Mutating a minibinder against a D-aminopeptidase

This site on the D-aminopeptidase of an Acidimicrobiaceae bacterium poses a mixed chemical problem. A strand edge offers backbone hydrogen bonds, nonpolar side chains form a surface beside it, and positively charged arginines stand on a neighboring helix and loop. A binder has to cover the greasy part without leaving polar groups buried and unpaired. The starting design, a 63-residue minibinder, meets the site with two strands and a helix.

Target sequence: MITMGYKAGVGTAARFIDGLGTVGVLLLCNFGDRRSMRIAGVNVGRHLDDGAIPVAPTLDTGGSCLGVVMTDVSLDARQLARVARRVGLGLARVGSVAHHGSGDIFCAVSTTNRLPRNASGRVTVELVADGSLDAVFTAVVDATEEAVCNALFVADTVTGVDGHIAPGLPVDRVLALIDAPAMGTGRARRRG

Starting binder sequence: MRYRGHSDRDYARFVSMQRPFVDDDGHIYFVGIEFIGRDSDLSEEEVIRRVKRVLRRFLREYR

Predicted structure:
């Protein structure tokens, strides 16, 4: 998988929401461009696009993302669709714009309301009120951002079946860029 | 062919779906699905198949 111009594995992260439950995010993504990549609020990608590391040849003509939210928060399908939509906001934090040619599938499932297959008559489910969904949305967005970073930071450089190179993230360069005071604040500096 | 204000095949679509998922043990789960894409060959049925495949693979590990 290629994410933001680098080799990426399956991305996962989770959040605990006090009083509600746990939200997990799993990402299977081939999307984004290197120049737009953001980590920890810093546009590191603009400084990594110097030609030293080859970019995979599939730059966004057919990118896709499959994002899965799994939670034990008691939600129905309508609420889960709203939760699934928030994965895209998390991807935006890392530099995704869902380019015109992208295809994104987001889904959310709750493990708490497991219904009997052959139930008849009435069933009872417990659901959180919609007013509690903001905490779940926040958890999804934060977990999605972290899941992308986790997938990028662990990946190694590979050569594909046709000889194309899928480079691993240059972690030391990224960490140096994140630690520089001017990169994360938008303050003026003499480099662009 | 569909006849809307613009062609489905040429433009990105937002599709929101609510579906049951039945695991191998017969339990029924609520699932919300959001699809945003230009892939004109990717039908709602194909989106659902991909969601079911990934849920079947990973949902057991998460429980």
């Amino acid at each position: 998988m290629i994410t933001m111009g680098y080799k990426a594995g399956v991305g996962t992260a989770a959040r605990f929401i006090d009083g509600l439950g746990t939200v997990g995010v799993l990402l299977l993504c081939n999307f984004g461009d290197r120049r737009s990549m953001r980590i920890a609020g810093v546009n590191v990608g603009r400084h990594l696009d110097d030609g030293a590391i080859p970019v995979a040849p599939t730059l966004d003509t057919g990118g896709s993302c499959l994002g899965v939210v799994m939670t034990d928060v008691s939600l129905d399908a309508r609420q889960l669709a709203r939760v699934a939509r928030r994965v895209g906001l998390g991807l935006a934090r890392v530099g995704s714009v869902a380019h015109h040619g992208s295809g994104d599938i987001f889904c959310a499932v709750s493990t708490t309301n497991r219904l009997p297959r052959n139930a008849s008559g009435r069933v009872t489910v417990e659901l959180v009120a919609d007013g509690s969904l903001d905490a779940v949305f926040t958890a999804v967005v934060d977990a999605t951002e972290e899941a992308v970073c986790n997938a990028l930071f662990v990946a190694d450089t590979v050569t594909g079946v046709d000889g194309h190179i899928a480079p691993g993230l240059p972690v030391d360069r990224v960490l140096a860029l994140i630690d520089a005071p001017a990169m994360g604040t938008g303050r003026a500096r003499r480099r662009g | 062919m569909r006849y809307r204000g613009h062609s489905d095949r040429d433009y990105a679509r937002f599709v929101s779906m609510q579906r049951p998922f039945v695991d191998d043990d017969g339990h029924i789960y609520f699932v919300g699905i959001e699809f945003i894409g230009r892939d004109s060959d990717l039908s709602e049925e194909e989106v659902i198949r991909r969601v079911k495949r990934v849920l079947r693979r990973f949902l057991r590990e998460y429980r």

All structures and binding effects described here are computed, not measured. Each mutant is made from, and compared with, the best design so far, called the reference. Mutations are always in the binder.

1. What follows from tyrosine in place of Arg50 and glycine in place of Tyr62? In the binder's helix, Arg50 rests on target Ile105 and Tyr62 on target Met70.

Prediction: The mutant is expected to be a weaker binder, so the starting design remains the reference. Tyr50 reaches target Leu66 as well as Ile105, but Gly62 has no lasting contact, and binder Arg38 leaves target His100. Glycine may both uncover Met70 and loosen the helix, although its effect cannot be separated from that of Tyr50.

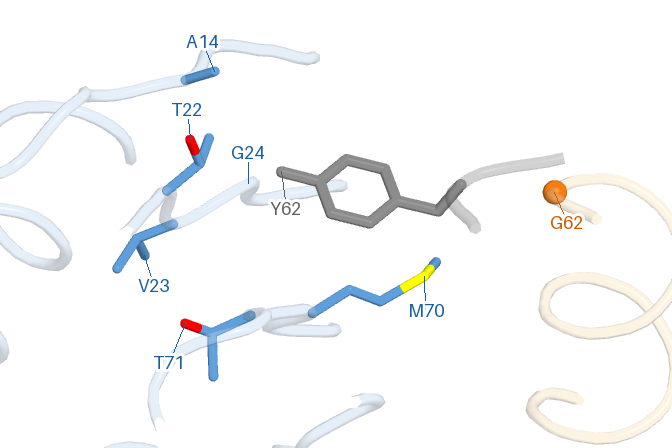
Glycine in place of Tyr62, near target Met70 and Thr71, with the old side chain gray, the new residue orange and the target blue. In every panel, a dashed line is a polar contact in that particular model; the text goes by what most predictions agree on, which may be fewer bonds.

2. How does the binder fare with lysine in place of Tyr11 and leucine in place of Ala12? These positions lie where a loop enters the first strand, and neither old residue touches the target consistently.

Prediction: The pair is computed to be favorable and becomes part of the reference. Lys11 stays free of the target, while Leu12 only grazes its Ala98, His100 and Ser102. Such faint contacts do little to explain the gain.

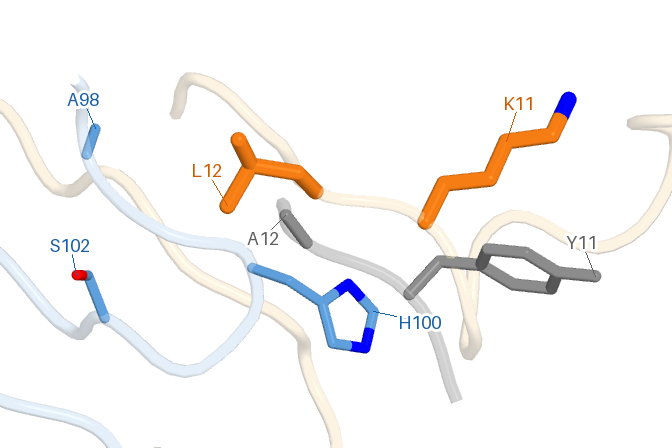
Leucine in place of Ala12 and lysine in place of Tyr11, with target Ala98, His100 and Ser102.

3. What is the effect of alanine in place of Glu34 and tyrosine in place of Arg50? Glu34, on the second strand, lies against target Ala84, Arg85 and Phe106, forming a salt bridge with Arg85 and a backbone hydrogen bond with Phe106. Arg50 touches target Ile105.

Prediction: This is a predicted loss, and the reference stands. Ala34 keeps the packing and backbone bond but cannot form the salt bridge, and Tyr50 stays on Ile105. Binder Phe35 and Val54 lose touch with target Gly103 and Val68, respectively. Losing a polar side chain at 34 may matter, but Tyr50 also appears in mutant 1 and could contribute.

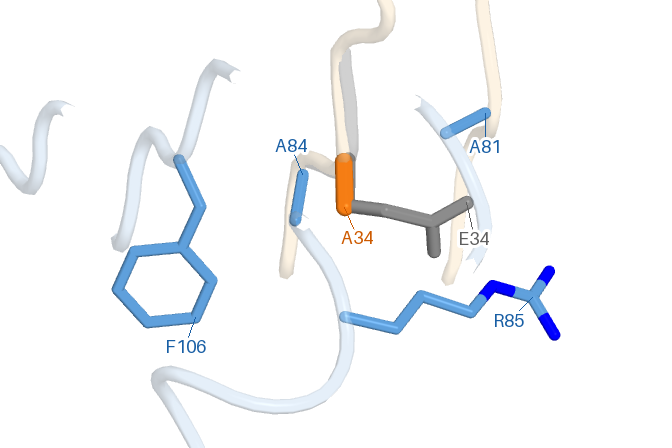
Alanine in place of Glu34, with target Ala84, Arg85 and Phe106.

4. What happens with isoleucine in place of Leu12, lysine in place of Phe14 and isoleucine in place of Tyr29? Leu12 skims the target and Phe14 has no regular partner there, whereas Tyr29, on the second strand, spans target Val109, Thr111 and Arg114.

Prediction: The mutant is less likely to bind, by the model, and is dropped. Ile12 meets target Arg85, Lys14 meets target Ala81, and binder Asp23 and Asp25 form salt bridges with Arg114. Ile29, however, retains only Val109, which suggests that the new contacts may not repay the lost reach of the tyrosine ring.

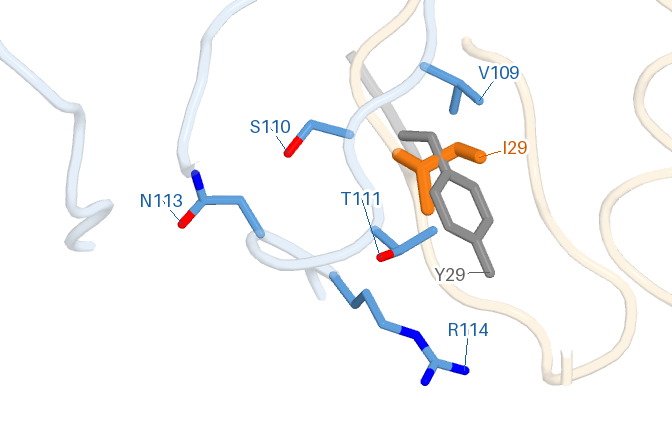
Isoleucine in place of Tyr29, with target Val109, Thr111 and Arg114.

5. What comes of leucine in place of both Glu34 and Ile36, with glutamine in place of Leu55? Glu34 pairs with target Arg85, Ile36 bonds to the backbone of target Asp104 and touches Phe106, and Leu55 sits on target Val109.

Prediction: The mutations are predicted to destabilize the complex greatly, and none is kept. No reliable bound arrangement emerges, so new contacts cannot be read. Removing charge beside an arginine while adding polarity to the helix's nonpolar face is a plausible cause.

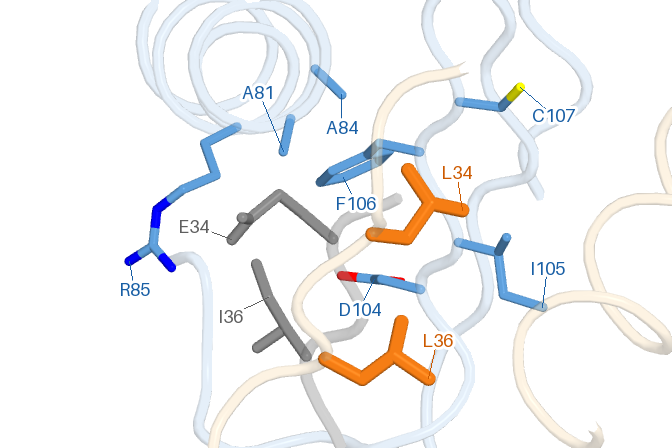
Leucine in place of Glu34 and of Ile36, with target Arg85, Asp104 and Phe106.

6. What about arginine in place of Ile28 and phenylalanine in place of Tyr62? Ile28 bonds to the backbone of target Leu115 and lies against Leu115 and Arg117. Tyr62 covers target Met70.

Prediction: Computed binding is about the same, and the reference is unchanged. Arg28 gives up the packing but keeps the backbone bond, while Phe62 touches target Met70, Thr71 and Thr111. Either both mutations are tolerated or their effects cancel.

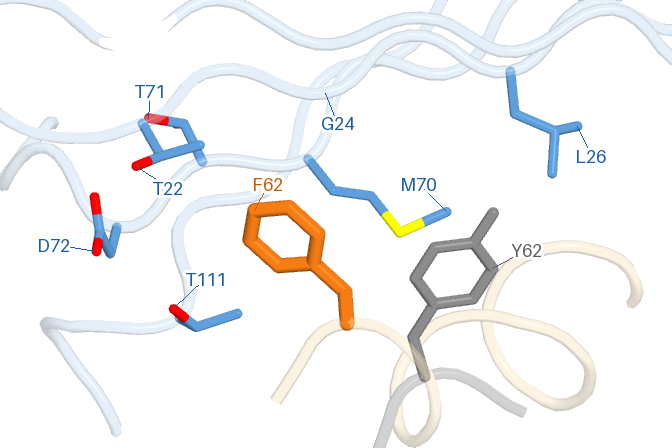
Phenylalanine in place of Tyr62, with target Met70, Thr71 and Thr111.

7. How does the complex respond to glutamate in place of Gln18 and tryptophan in place of Gly26? Gln18, on the first strand, contacts Ala77 and Arg78 of the target helix. Gly26, on the second, shares a backbone hydrogen bond with target Arg117.

Prediction: A much weaker binder is expected, and the mutant is set aside. The model cannot place it with confidence. Glycine allows tight spaces and unusual backbone angles, so tryptophan may disrupt the pairing at Arg117, though neither mutation is tested alone.

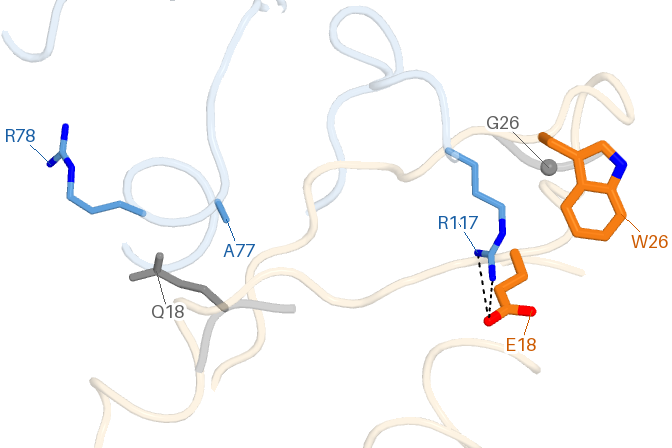
Tryptophan in place of Gly26 and glutamate in place of Gln18, with target Ala77, Arg78 and Arg117.

8. What results from phenylalanine in place of Met17 and tyrosine in place of Phe58? Met17 brushes target Ala81 from the first strand, and Phe58 presses on target Leu26 and Met70 from the helix.

Prediction: The pair is computed to be roughly neutral and is not adopted. Phe17 still only brushes Ala81, and Tyr58 keeps Leu26 but not Met70. The similar contacts seem consistent with the similar outcome.

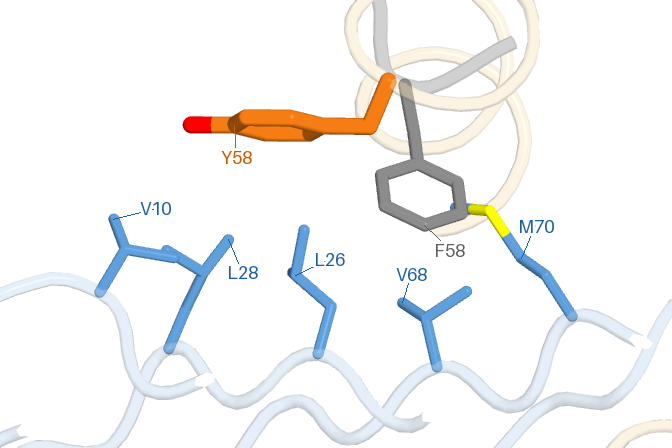
Tyrosine in place of Phe58, with target Leu26, Val68 and Met70.

9. What do glutamine in place of Glu34 and leucine in place of Phe58 do? Glu34 supplies the salt bridge to target Arg85, and Phe58 covers target Leu26 and Met70.

Prediction: The mutant is about as likely to bind, by the model, so the reference stays. Gln34 loses the salt bridge but remains against target Ala84 and Arg85, keeps its bond to Phe106 and adds a hydrogen bond to the Ala81 backbone. Leu58 touches target Leu26, Val68 and Met70, while binder Arg38 leaves target His100. The charge at 34 appears replaceable here, perhaps because glutamine preserves length and polarity.

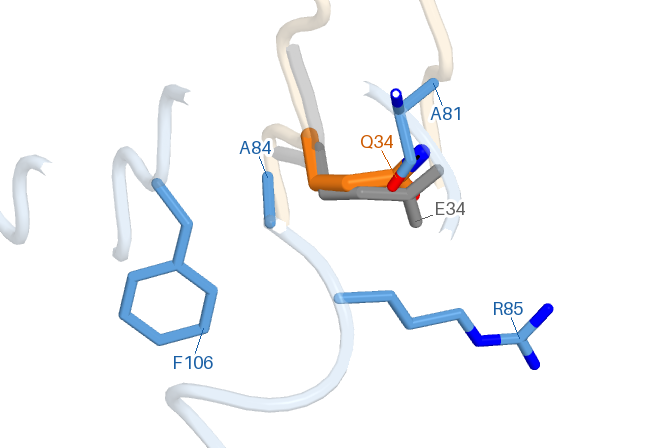
Glutamine in place of Glu34, with target Ala81, Ala84 and Arg85.

10. What is the outcome of aspartate in place of Leu12 and tyrosine in place of His27? Leu12 lightly touches target Ala98, His100 and Ser102, and His27, on the second strand, leans on target Arg114.

Prediction: This is a predicted gain, and the mutant becomes the reference. Tyr27 extends across target Arg114 and Pro116, while Asp12 makes no persistent contact. Aromatic rings stack well against arginine and proline, so the larger ring is a reasonable explanation, but Asp12 may share the credit.

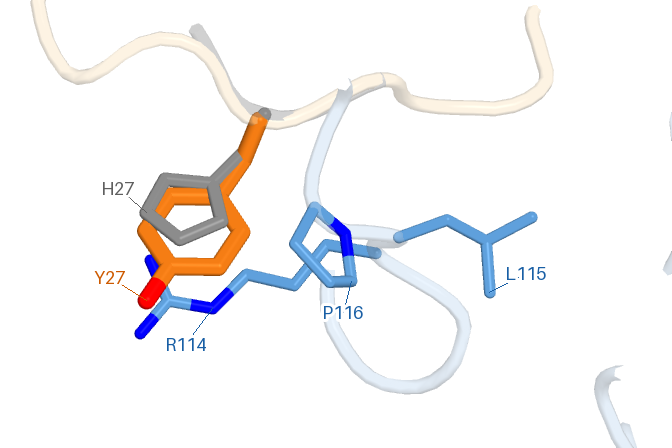
Tyrosine in place of His27, with target Arg114, Leu115 and Pro116.

11. How does the second strand take valine in place of Gly32 and tyrosine in place of Glu34? Their backbones bond to target Ala108 and Phe106, respectively, and the Glu34 side chain engages target Ala84 and Arg85.

Prediction: The pair is computed to be strongly unfavorable and is discarded. Both backbone bonds survive. Val32 meets target Ala77, Leu80 and Ala81, and Tyr34 lies on Arg85 and Phe106 without a salt bridge. The binder's helix gains contacts, but its Gln18 loses target Arg78 and its Phe30 loses target Asp76 and Ala77. Added bulk may be wedging the strands away from the target helix.

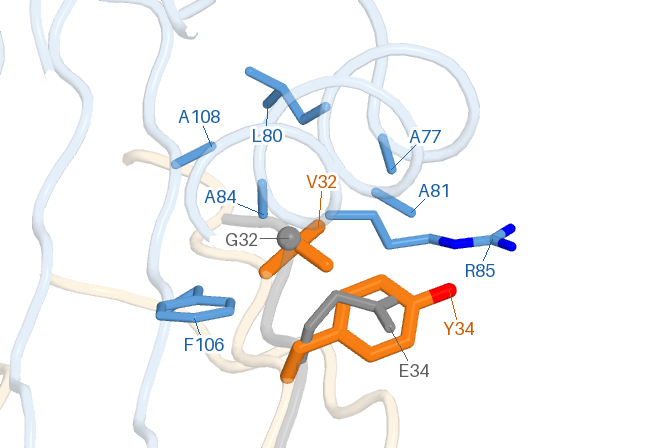
Valine in place of Gly32 and tyrosine in place of Glu34, with target Ala77, Leu80, Ala81 and Arg85.

12. What follows from aspartate in place of Leu55 and lysine in place of Arg63? Leu55 rests on target Val109, and the terminal Arg63 sits near the like charge of target Arg114.

Prediction: The predicted loss is large, and the reference holds. Asp55 hardly reaches Val109, and Lys63 has no stable contact. Binder Tyr29 loses target Thr111 and Arg114, including a hydrogen bond to the latter, although new contacts appear elsewhere, such as a salt bridge from binder Asp23 to Arg114. The likely cost is a charge placed against a nonpolar surface, echoing the polar Gln55 of mutant 5.

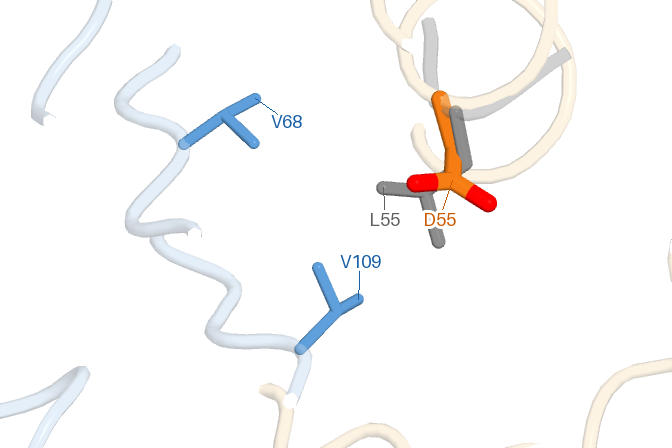
Aspartate in place of Leu55, with target Val68 and Val109.

13. What happens with phenylalanine in place of Tyr27 and threonine in place of Ile33? Tyr27 lies on target Arg114 and Pro116, while Ile33 only skims target Ala81, Phe106 and Cys107.

Prediction: Binding is expected to be essentially unchanged, and neither mutation is retained. Phe27 contacts target Arg114, Leu115 and Pro116, and Thr33 settles on Cys107. Extra contacts elsewhere, including binder Leu59 on target Val109, bring no net benefit. The ring at 27 probably matters more than its hydroxyl.

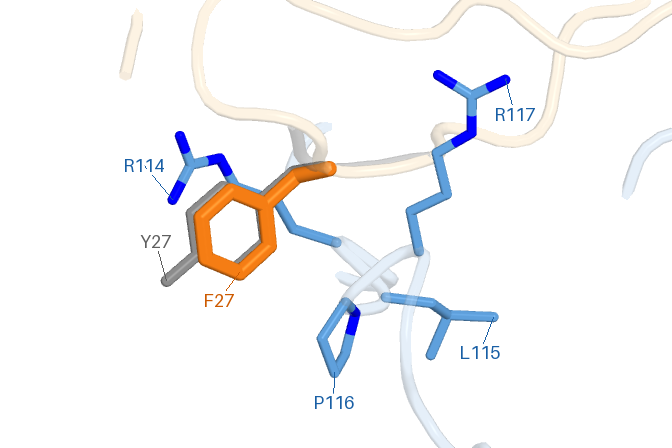
Phenylalanine in place of Tyr27, with target Arg114, Leu115 and Pro116.

14. What is the effect of phenylalanine in place of Val31 and aspartate in place of Glu34? Val31 touches target Val109 from the second strand, and Glu34 reaches target Ala84 and Arg85.

Prediction: By the model, this mutant is far less likely to bind, and it goes no further. There is no trustworthy bound structure to inspect. The ring may crowd the paired strands, the shorter acid may fit poorly beside Arg85, or both.

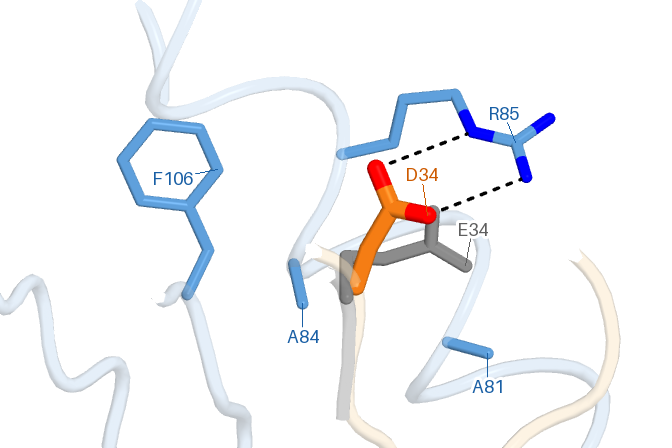
Aspartate in place of Glu34, with target Ala84, Arg85 and Phe106.

15. What comes of glutamate in place of Gln18, isoleucine in place of Arg19 and aspartate in place of Ser40? Gln18 contacts target Ala77 and Arg78. Neither its neighbor Arg19 nor the loop residue Ser40 has a steady partner on the target.

Prediction: Together they are predicted to stabilize the complex, and all enter the reference. Glu18 keeps the same partners, while Ile19 and Asp40 stay off the target. Binder Phe35 gains target Asp104, and binder Phe30 loses target Leu115. A more negative binder may suit this arginine-rich site, although no new salt bridge appears. Glu18 is tolerated here, which points toward Trp26 as the trouble in mutant 7.

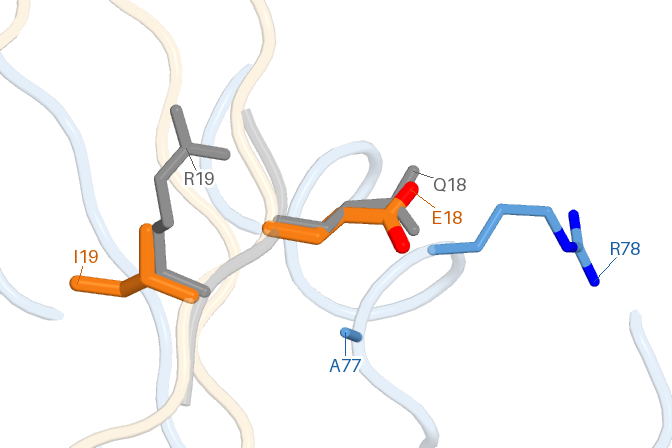
Glutamate in place of Gln18 and isoleucine in place of Arg19, with target Ala77 and Arg78.

16. How does the binder fare with leucine in place of Asp12 and aspartate in place of Glu44? Neither Asp12, on the first strand, nor Glu44, in the helix, holds a contact with the target.

Prediction: It is expected to be a weaker binder, so the reference is kept. The new residues also stay clear of the target, and binder Leu42 gains target Ile105, so contacts do not explain the loss. Reduced negative charge or aspartate's poorer fit to helices could contribute.

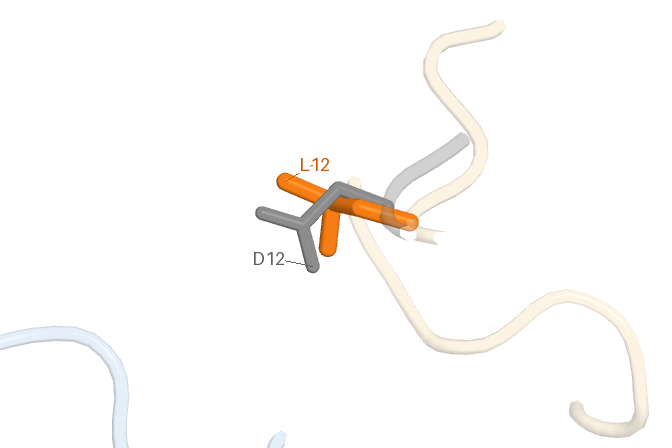
Leucine in place of Asp12, with no target residue near enough to draw.

The best design overall is mutant 15, expected to be a much stronger binder than the starting design, with a confidently modelled interface. It carries forward Lys11, Asp12, Glu18, Ile19, Tyr27 and Asp40.

Final binder sequence: MRYRGHSDRDKDRFVSMEIPFVDDDGYIYFVGIEFIGRDDDLSEEEVIRRVKRVLRRFLREYR

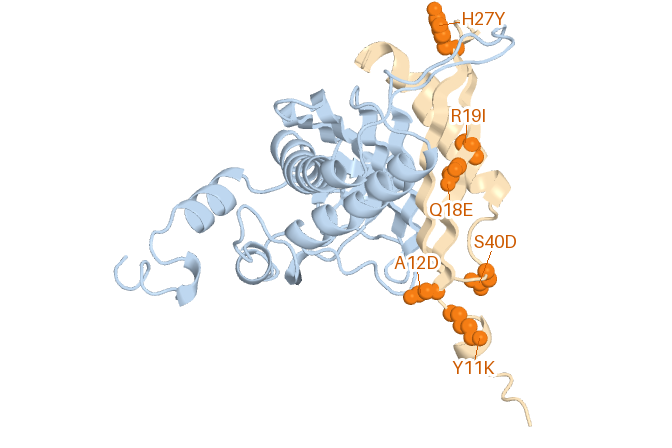
The final complex, with the target pale blue, the binder pale orange and side chains that differ from the start as orange spheres.

The predictions favor a binder built around strand pairing, with backbone bonds from its positions 26, 28, 32, 34 and 36 to target Arg117, Leu115, Ala108, Phe106 and Asp104, respectively. Along that strand they favor glycine at 26 and 32, a compact nonpolar residue at 31, aromatic rings at 27 and 29 beside target Arg114, and glutamate or glutamine at 34 beside target Arg85. On the helix they favor a nonpolar face, with leucine at 55, leucine or a ring at 58 over target Leu26, and a ring at 62 over target Met70. Added negative charge at 12, 18 and 40 may help.

The predictions argue against bulk at 26, 31 and 32, short or hydrophobic residues at 34, tyrosine at 50, polar residues at 55 and glycine at 62. Because every mutant combines mutations, each of these preferences is an inference.